# Editing a minibinder against a Gp49 family protein

The target is a Gp49 family protein from Pseudomonadota.

Target sequence: MHNEPAMPAGPCKCKGANCGATDGRHSRECIAEAGAAQGWAPTSADYADCGPSRVTPDDIQREIVGEHYFTAEQGARHPDAQNPLDFGDIPGNLGLLTFCVLRLRNGFTVTGESACASPENFDAAIGRCIARANAVQKIWPLLGFRLRDKLAASA

Starting binder: SPTFDSNAELYEYLEEEGQKAKSEGPEAFKEFALENRDKILSLKKALKDHQGVESFFDSFMPYLN

This is the structural model for those sequences.
């Protein structure tokens, strides 16, 4: 289980309506969710002291300042790599494991990976896409935590 | 609906647009999943040997059954 989201039904944007953000606070687009979940869904009043109401996909993309891809075989073949159990042979199946490293604006890094069990079905482009998406999934809770700190500080 | 030249392009589309729909709420995500049902199921079959995609497809499956 990789970093499953802490928010499986995250706040939604107002459908067809402008968010009524107030000065220094952003209305969360949870009005539809608020109406649906009466017992807890946030309203503008519940978030009167909030900044941005939620992390968005655009927020994630703006955090990424570098992308790096390589296979486990490429890493294992580096002259300085340590391969204590292989005695000179690098298993070919390491080329089926793709890594993605994403660098964030503050210098933090996250990684994601993908593997294909079958050499016949391996596709480098798919491997990179899956690895990237898995790395991105790790960014969501980081930005969510940062947003919560920001909201708590402005209470 | 876009056409796709590869499974990588289809995966990127479903991942990116699915995440946008999810951020809009569960009804929007359900609509996205149903609109793309055949593409999702076809890609799941094509990627059956790939590890690390299970939660991606699992996120759609409640809405496709």
């Amino acid at each position: 289980m990789h970093n499953e989201p802490a928010m499986p039904a995250g706040p939604c944007k107002c459908k067809g309506a402008n968010c009524g953000a107030t000065d220094g606070r952003h209305s969360r687009e949870c009005i539809a969710e608020a109406g649906a979940a009466q017992g807890w869904a946030p309203t503008s009043a519940d978030y009167a002291d909030c900044g941005p109401s939620r992390v968005t996909p655009d927020d994630i993309q703006r955090e990424i300042v570098g992308e790096h891809y390589f296979t486990a075989e490429q890493g294992a073949r580096h002259p300085d790599a340590q391969n204590p159990l292989d005695f000179g042979d690098i298993p070919g199946n390491l080329g089926l494991l793709t890594f993605c490293v994403l660098r964030l604006r503050n210098g933090f890094t996250v990684t994601g990976e993908s593997a294909c069990a079958s050499p016949e079905n391996f596709d480098a482009a798919i491997g990179r896409c899956i690895a990237r998406a898995n790395a991105v999934q790790k960014i969501w809770p980081l930005l969510g935590f940062r947003l919560r700190d920001k909201l708590a500080a402005s209470a | 609906s876009p056409t796709f030249d590869s499974n990588a392009e289809l995966y990127e589309y479903l991942e990116e647009e699915g995440q946008k729909a999810k951020s809009e709420g569960p009804e929007a995500f359900k609509e996205f999943a149903l609109e793309n049902r055949d593409k999702i199921l076809s890609l799941k079959k094509a990627l059956k040997d790939h590890q690390g995609v299970e939660s991606f497809f699992d996120s759609f499956m409640p809405y496709l059954n």

All structures and outcomes here come from computer predictions of the complex, not from measurements.

## p.Tyr11Val/p.Glu15Gln/p.Gln19Phe

Problem: In the binder's first helix, Tyr11 touches target Ile126, Cys129, Ile130 and Ala133, while Glu15 meets Ala133 and Gln19 meets Trp140. What happens when all three change?

Solution: Predicted affinity falls sharply, and the starting binder remains the reference. No reliable binding arrangement emerges, and no single edit can be blamed.

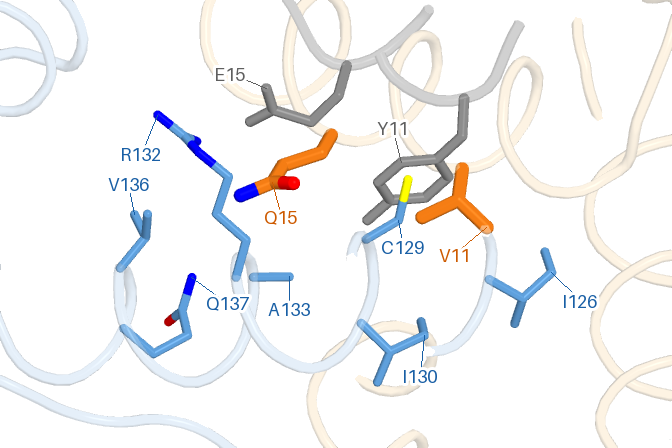
Edits p.Tyr11Val/p.Glu15Gln near target Ile130 and Ala133, with old side chains gray, new ones orange and target residues blue. In every panel, a dashed line is a polar contact in that particular model; only those that persist from model to model count as bonds in the text.

## p.Ser23Val

Problem: Binder Ser23, farther along that helix, rests on target Pro57. What does valine do?

Solution: Predicted affinity holds steady, so the reference stays. Valine also reaches target Arg54 and Trp140, without evident benefit.

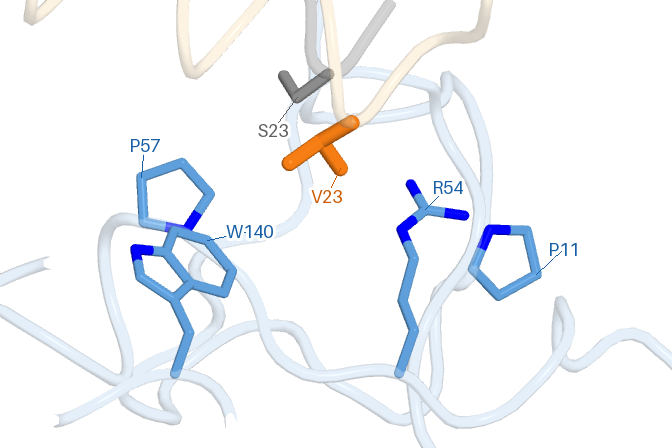
Edit p.Ser23Val beside target Arg54, Pro57 and Trp140.

## p.His50Tyr

Problem: His50, in a binder loop, lies against target Cys116, Ile126 and Ile130. How does tyrosine fare?

Solution: The modelled interface improves, making this design the reference. Tyrosine keeps those contacts and hydrogen-bonds to the backbone of target Asp123. Its ring probably suits the nonpolar surface while its hydroxyl reaches a polar partner.

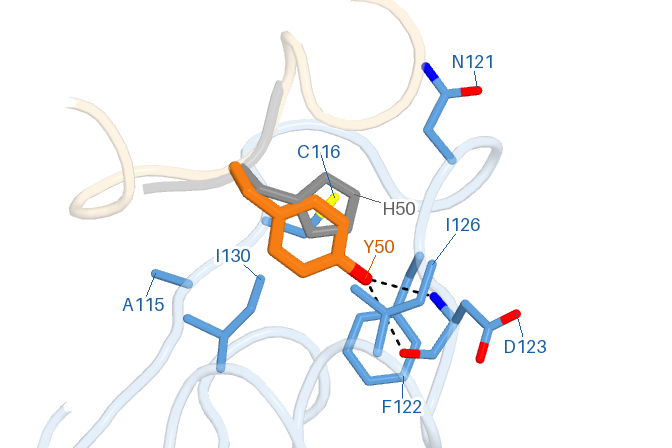
Edit p.His50Tyr among target Cys116, Asp123, Ile126 and Ile130.

## p.Tyr11Phe

Problem: Binder Tyr11 now touches target Cys129 and Ile130. What if it loses its hydroxyl?

Solution: Predicted affinity rises, and Phe11 joins the reference. It contacts both residues plus target Ala133, a nonpolar patch that may prefer a ring without a polar tip.

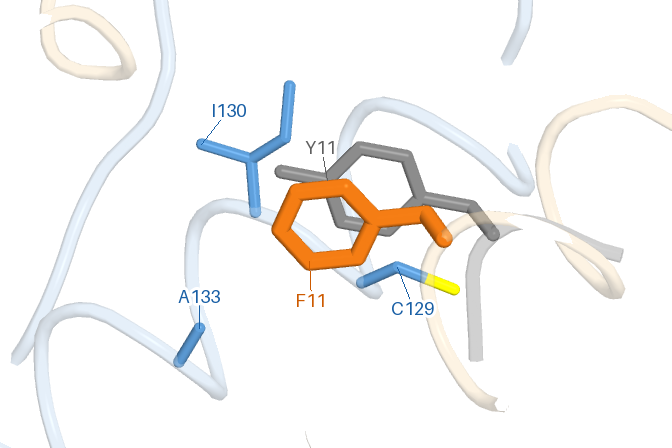
Edit p.Tyr11Phe against target Cys129, Ile130 and Ala133.

## p.Phe11Val

Problem: Binder Phe11 covers target Cys129, Ile130 and Ala133. How does the smaller valine compare?

Solution: The modelled interface deteriorates greatly, so Phe11 stays. Valine misses target Ala133, and binder Tyr50 loses target Ile130. Nonpolar character alone seems insufficient without the ring's bulk.

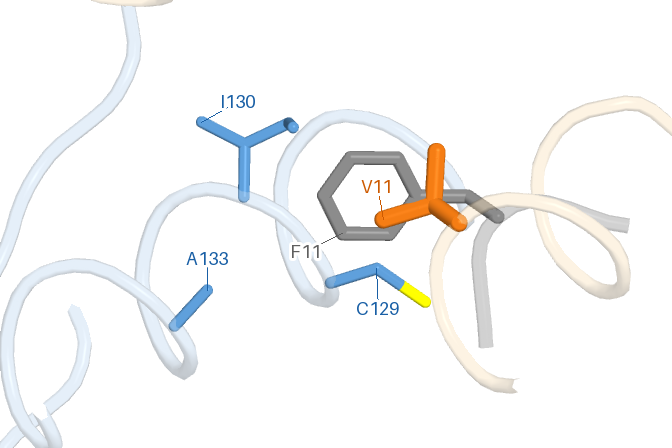
Edit p.Phe11Val against target Cys129, Ile130 and Ala133.

## p.Glu12Phe/p.Gln19His/p.Lys20Met

Problem: In the binder's first helix, Glu12 touches target Cys129, Gln19 grazes several target residues including Trp140, and Lys20 brushes target Pro57. What follows from replacing them together?

Solution: Predicted affinity falls steeply, leaving the reference unchanged. Binder His19 meets target Trp140 and Met20 meets target Thr56 and Pro57, but binder Phe12 makes only glancing contacts and Ser23 loses Pro57. The edits' separate effects are unknown.

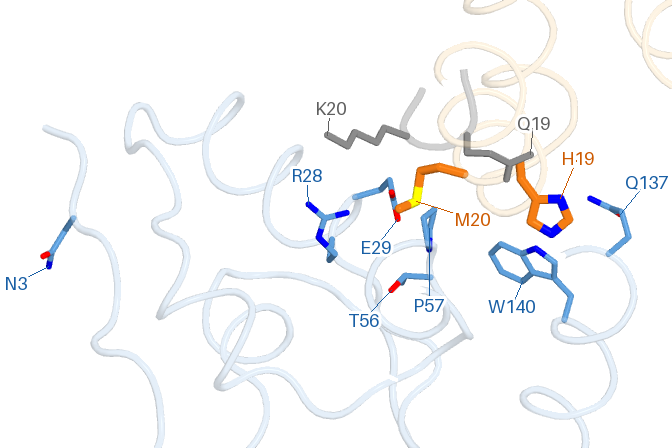
Edits p.Gln19His/p.Lys20Met near target Thr56, Pro57 and Trp140.

## p.Glu12Asp/p.Lys22Glu/p.Val53Trp

Problem: Binder Glu12 touches target Cys129, Lys22 in the same helix skims target Asn3, and Val53 in the third helix meets target Ile130. How does this triple replacement fare?

Solution: The modelled interface deteriorates severely, and the reference stays. The binder has no dependable placement. Tryptophan might crowd target Ile130, but this design cannot isolate that from the charge reversal at binder position 22.

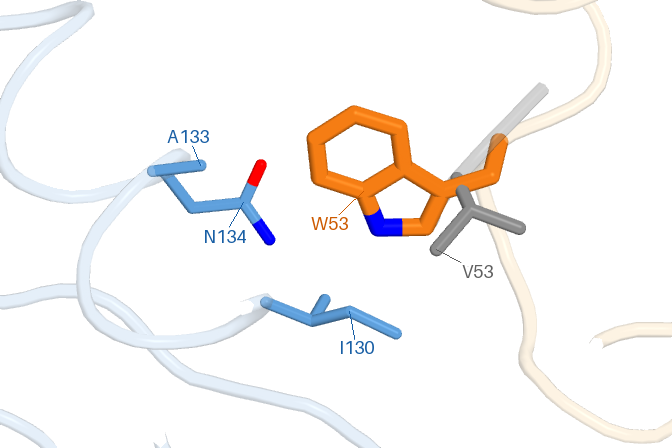
Edit p.Val53Trp near target Ile130, Ala133 and Asn134.

## p.Phe11Tyr/p.Glu12Val/p.Lys20Phe

Problem: Binder Phe11 contacts target Cys129, Ile130 and Ala133, Glu12 shares Cys129, and Lys20 grazes target Pro57. What do these three edits bring?

Solution: Predicted affinity falls, and none is kept. Their contacts are essentially unchanged and offer no explanation, though the restored hydroxyl may contribute, given the earlier comparison at position 11.

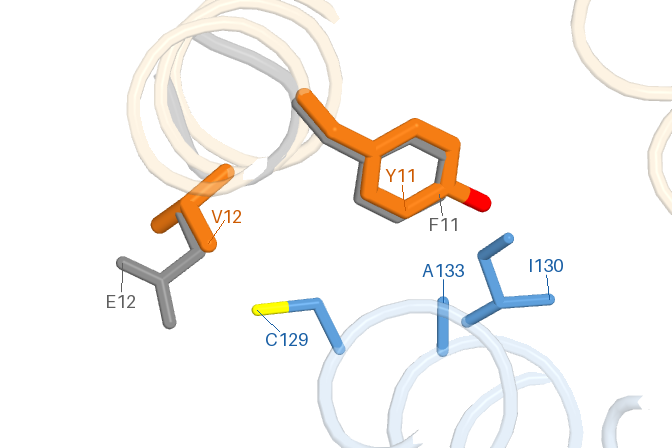
Edits p.Phe11Tyr/p.Glu12Val beside target Cys129, Ile130 and Ala133.

## p.Tyr50Arg

Problem: Binder Tyr50 touches target Cys116, Ile126 and Ile130 and bonds to the Asp123 backbone. What does arginine do here?

Solution: The modelled interface deteriorates, so Tyr50 remains. Arginine hydrogen-bonds to target Ser114 and touches Ala115, but gives up Ile126 and Asp123. Binder Asp49 also loses its bond to target Asn121. Gains here and elsewhere apparently fail to compensate.

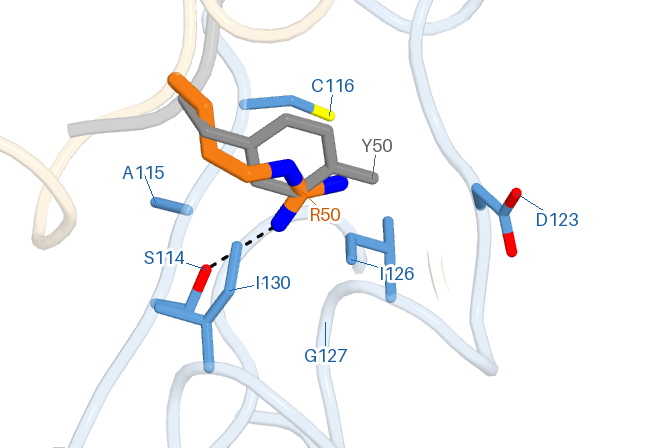
Edit p.Tyr50Arg among target Ser114, Cys116, Asp123 and Ile130.

## p.Ser23Ala

Problem: Binder Ser23 sits against target Pro57. What if alanine takes its place?

Solution: Predicted affinity hardly moves, and the reference stays. Alanine keeps the contact, suggesting that the hydroxyl contributes little.

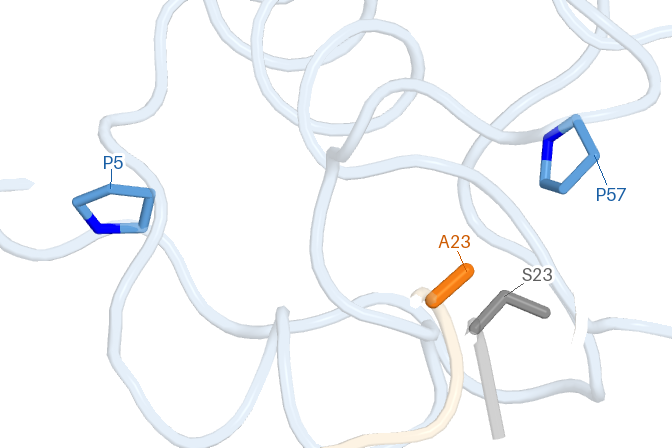
Edit p.Ser23Ala near target Pro5 and Pro57.

## p.Glu12Asp

Problem: Binder Glu12 leans on target Cys129. What comes of shortening it by one carbon?

Solution: The modelled interface is about as good, and Glu12 stays. Aspartate preserves both charge and contact, so this edit alone is unlikely to explain the earlier loss with p.Lys22Glu/p.Val53Trp.

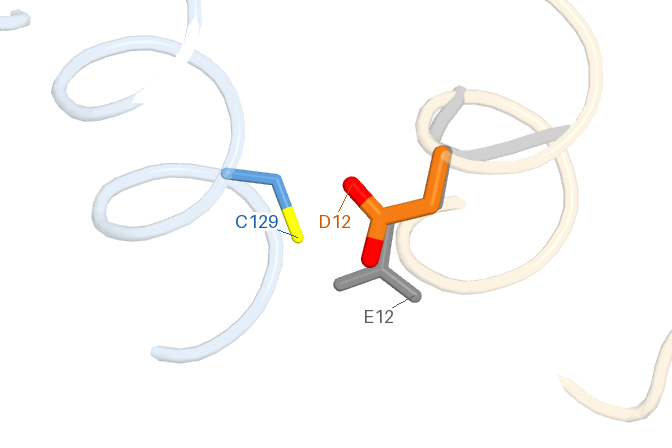
Edit p.Glu12Asp beside target Cys129.

## p.Ala8Tyr

Problem: Ala8, in the binder's first helix, touches target Ala125 and Ile126. How does a large ring fare?

Solution: Predicted affinity falls, so Ala8 remains. Tyrosine adds target Cys129, but binder Glu12 loses that contact and binder Asn7 loses target Ile126. The ring may displace its neighbours.

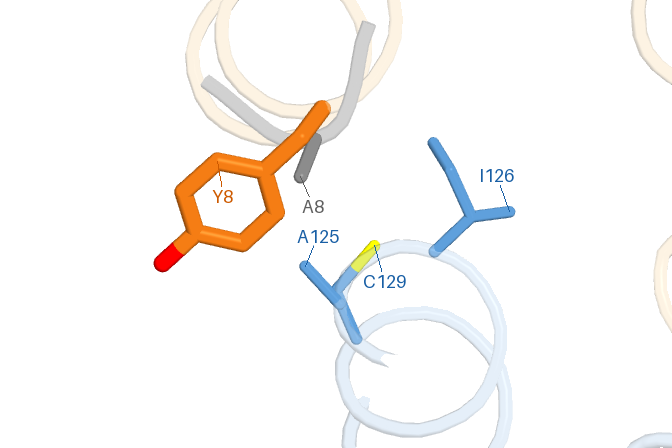
Edit p.Ala8Tyr against target Ala125, Ile126 and Cys129.

## p.Asp49Ser

Problem: Binder loop residue Asp49 pairs backbones with target Ala117, touches Ser118 and Asn121, and hydrogen-bonds to the latter. What changes with serine?

Solution: Predicted affinity stays level, and the reference is retained. Serine loses target Ser118 but keeps both hydrogen bonds, so the negative charge seems dispensable.

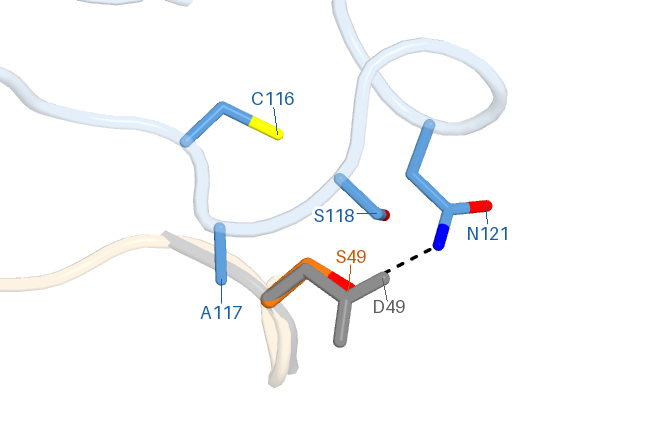
Edit p.Asp49Ser beside target Ala117, Ser118 and Asn121.

## p.Gln19Met

Problem: Binder Gln19 only brushes target Asn3, Pro57, Gln137 and Trp140. How does methionine compare?

Solution: The modelled interface improves, and Met19 enters the reference. It settles against target Pro57 and Trp140, whose rings probably suit its flexible, nonpolar chain.

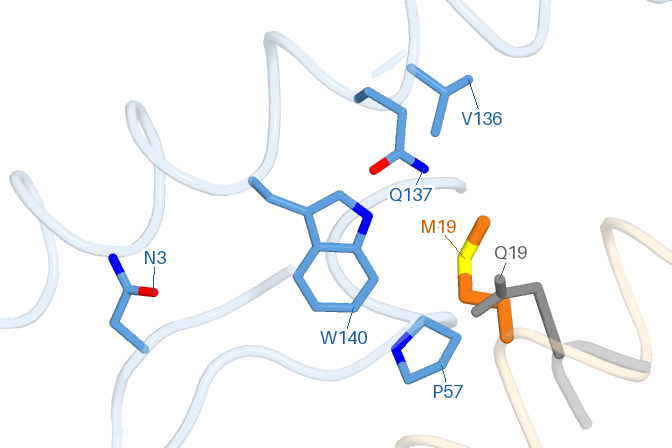
Edit p.Gln19Met near target Pro57 and Trp140.

## p.Tyr50Ile

Problem: Binder Tyr50 spans target Cys116, Ile126 and Ile130 and bonds to Asp123. What does branched isoleucine offer?

Solution: A large fall in predicted affinity keeps Tyr50 in place. Isoleucine retains target Cys116 and Ile130 but loses Ile126 and the hydrogen bond, probably because it is shorter and has no polar tip.

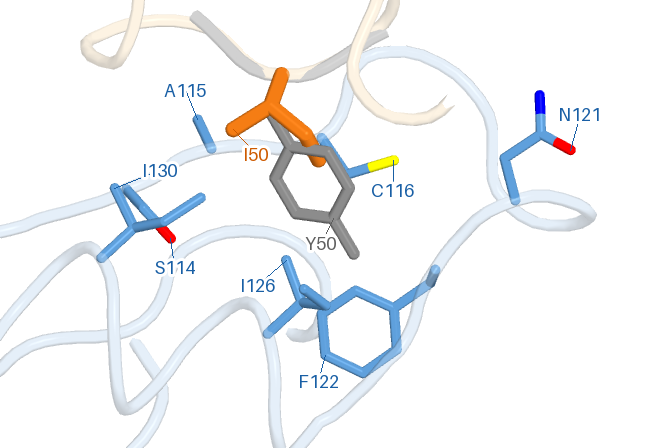
Edit p.Tyr50Ile among target Cys116, Ile126 and Ile130.

## p.Gln51Gly

Problem: Binder loop residue Gln51 hydrogen-bonds backbone to backbone with target Ala115. What if its side chain is removed?

Solution: Little changes in predicted affinity, and the reference stays. Glycine makes the same bond, which needs no side chain.

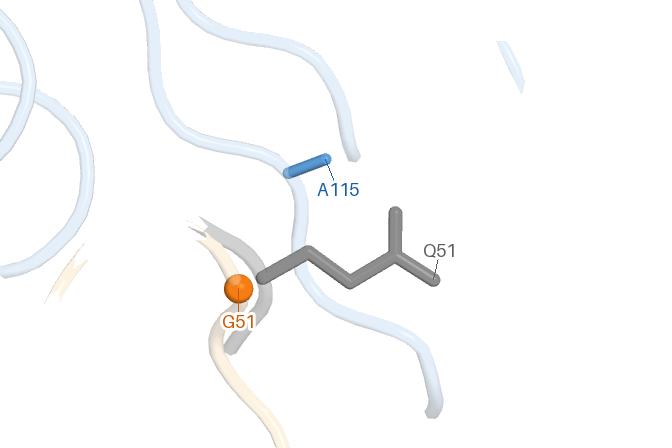
Edit p.Gln51Gly beside target Ala115.

## p.Tyr50Leu

Problem: How does leucine fare in place of binder Tyr50, which contacts target Cys116, Asp123, Ile126 and Ile130?

Solution: The modelled interface deteriorates sharply, so Tyr50 stays. Leucine keeps target Cys116 and Ile126 but loses Ile130 and the Asp123 bond. Neither aliphatic replacement seems able to bridge both target isoleucines as a ring does.

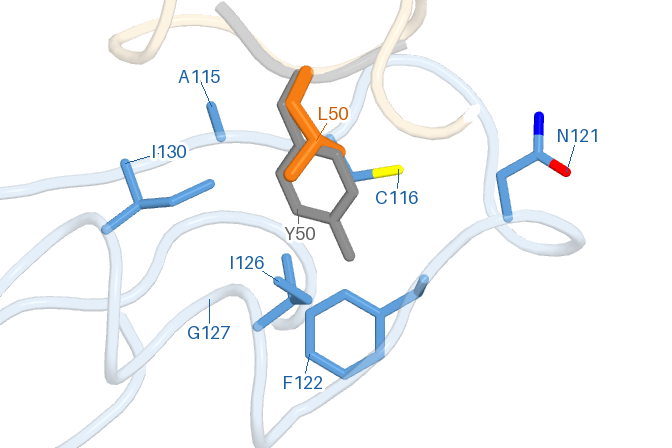
Edit p.Tyr50Leu among target Cys116, Ile126 and Ile130.

## p.Gln51Ile

Problem: Binder Gln51 holds target Ala115 through its backbone. What does isoleucine do?

Solution: Predicted affinity is much the same, and the edit is not kept. The bond persists, and added packing against target Ala115 appears to matter little.

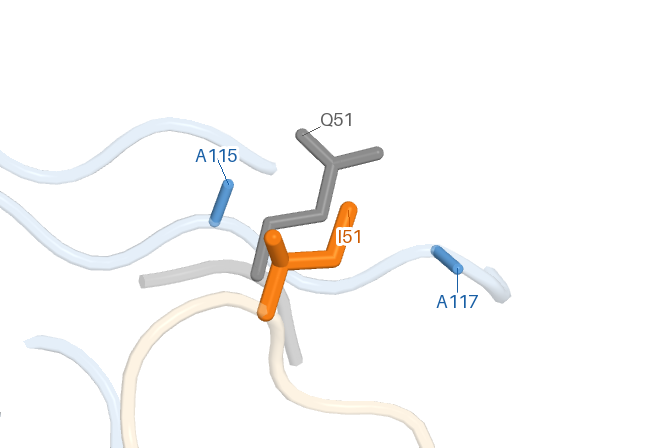
Edit p.Gln51Ile near target Ala115 and Ala117.

## p.Met19Gln/p.Lys22Leu/p.Gln51Ser

Problem: Binder Met19 touches target Pro57 and Trp140, Lys22 has no lasting target contact, and Gln51 bonds to target Ala115. What happens when all three change?

Solution: Predicted affinity rises, and this design becomes the reference. Binder Gln19 now makes the contacts methionine made, Leu22 finds no steady partner, and Ser51 keeps the backbone bond. These contacts do not explain the gain, and no single edit can be credited.

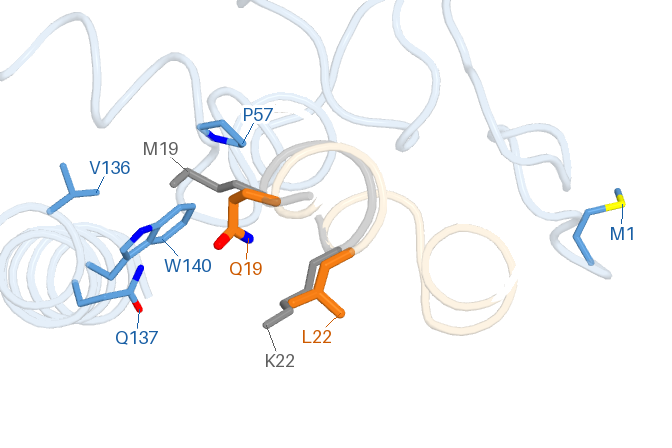
Edits p.Met19Gln/p.Lys22Leu with target Pro57 and Trp140.

## What this target wants from a binder

The best design carries p.Tyr11Phe/p.Lys22Leu/p.His50Tyr/p.Gln51Ser, and its modelled interface is far better than the starting one.

Final binder: SPTFDSNAELFEYLEEEGQKALSEGPEAFKEFALENRDKILSLKKALKDYSGVESFFDSFMPYLN

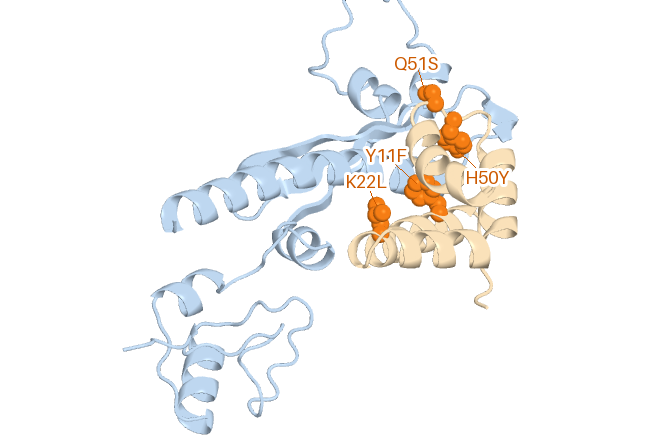
The final complex, with the target pale blue, the binder pale orange and side chains that differ from the start as orange spheres.

The predictions favor two binder rings around target Ile130: phenylalanine at position 11, covering target Cys129 and Ala133 as well, and tyrosine at 50, reaching target Cys116, Ile126 and the Asp123 backbone. Binder positions 49 and 51 supply backbone bonds to target Ala117 and Ala115 and tolerate the side chains tried singly. At binder position 19, packing against target Pro57 and Trp140 seems useful, whether from methionine or, in the final context, glutamine. Binder position 23 accepts serine, alanine or valine, and 12 accepts either acid.

The predictions disfavor valine at binder position 11, aliphatic residues or arginine at 50, and tyrosine in place of the small Ala8. They also suggest keeping binder Val53, although that evidence comes only from combined edits.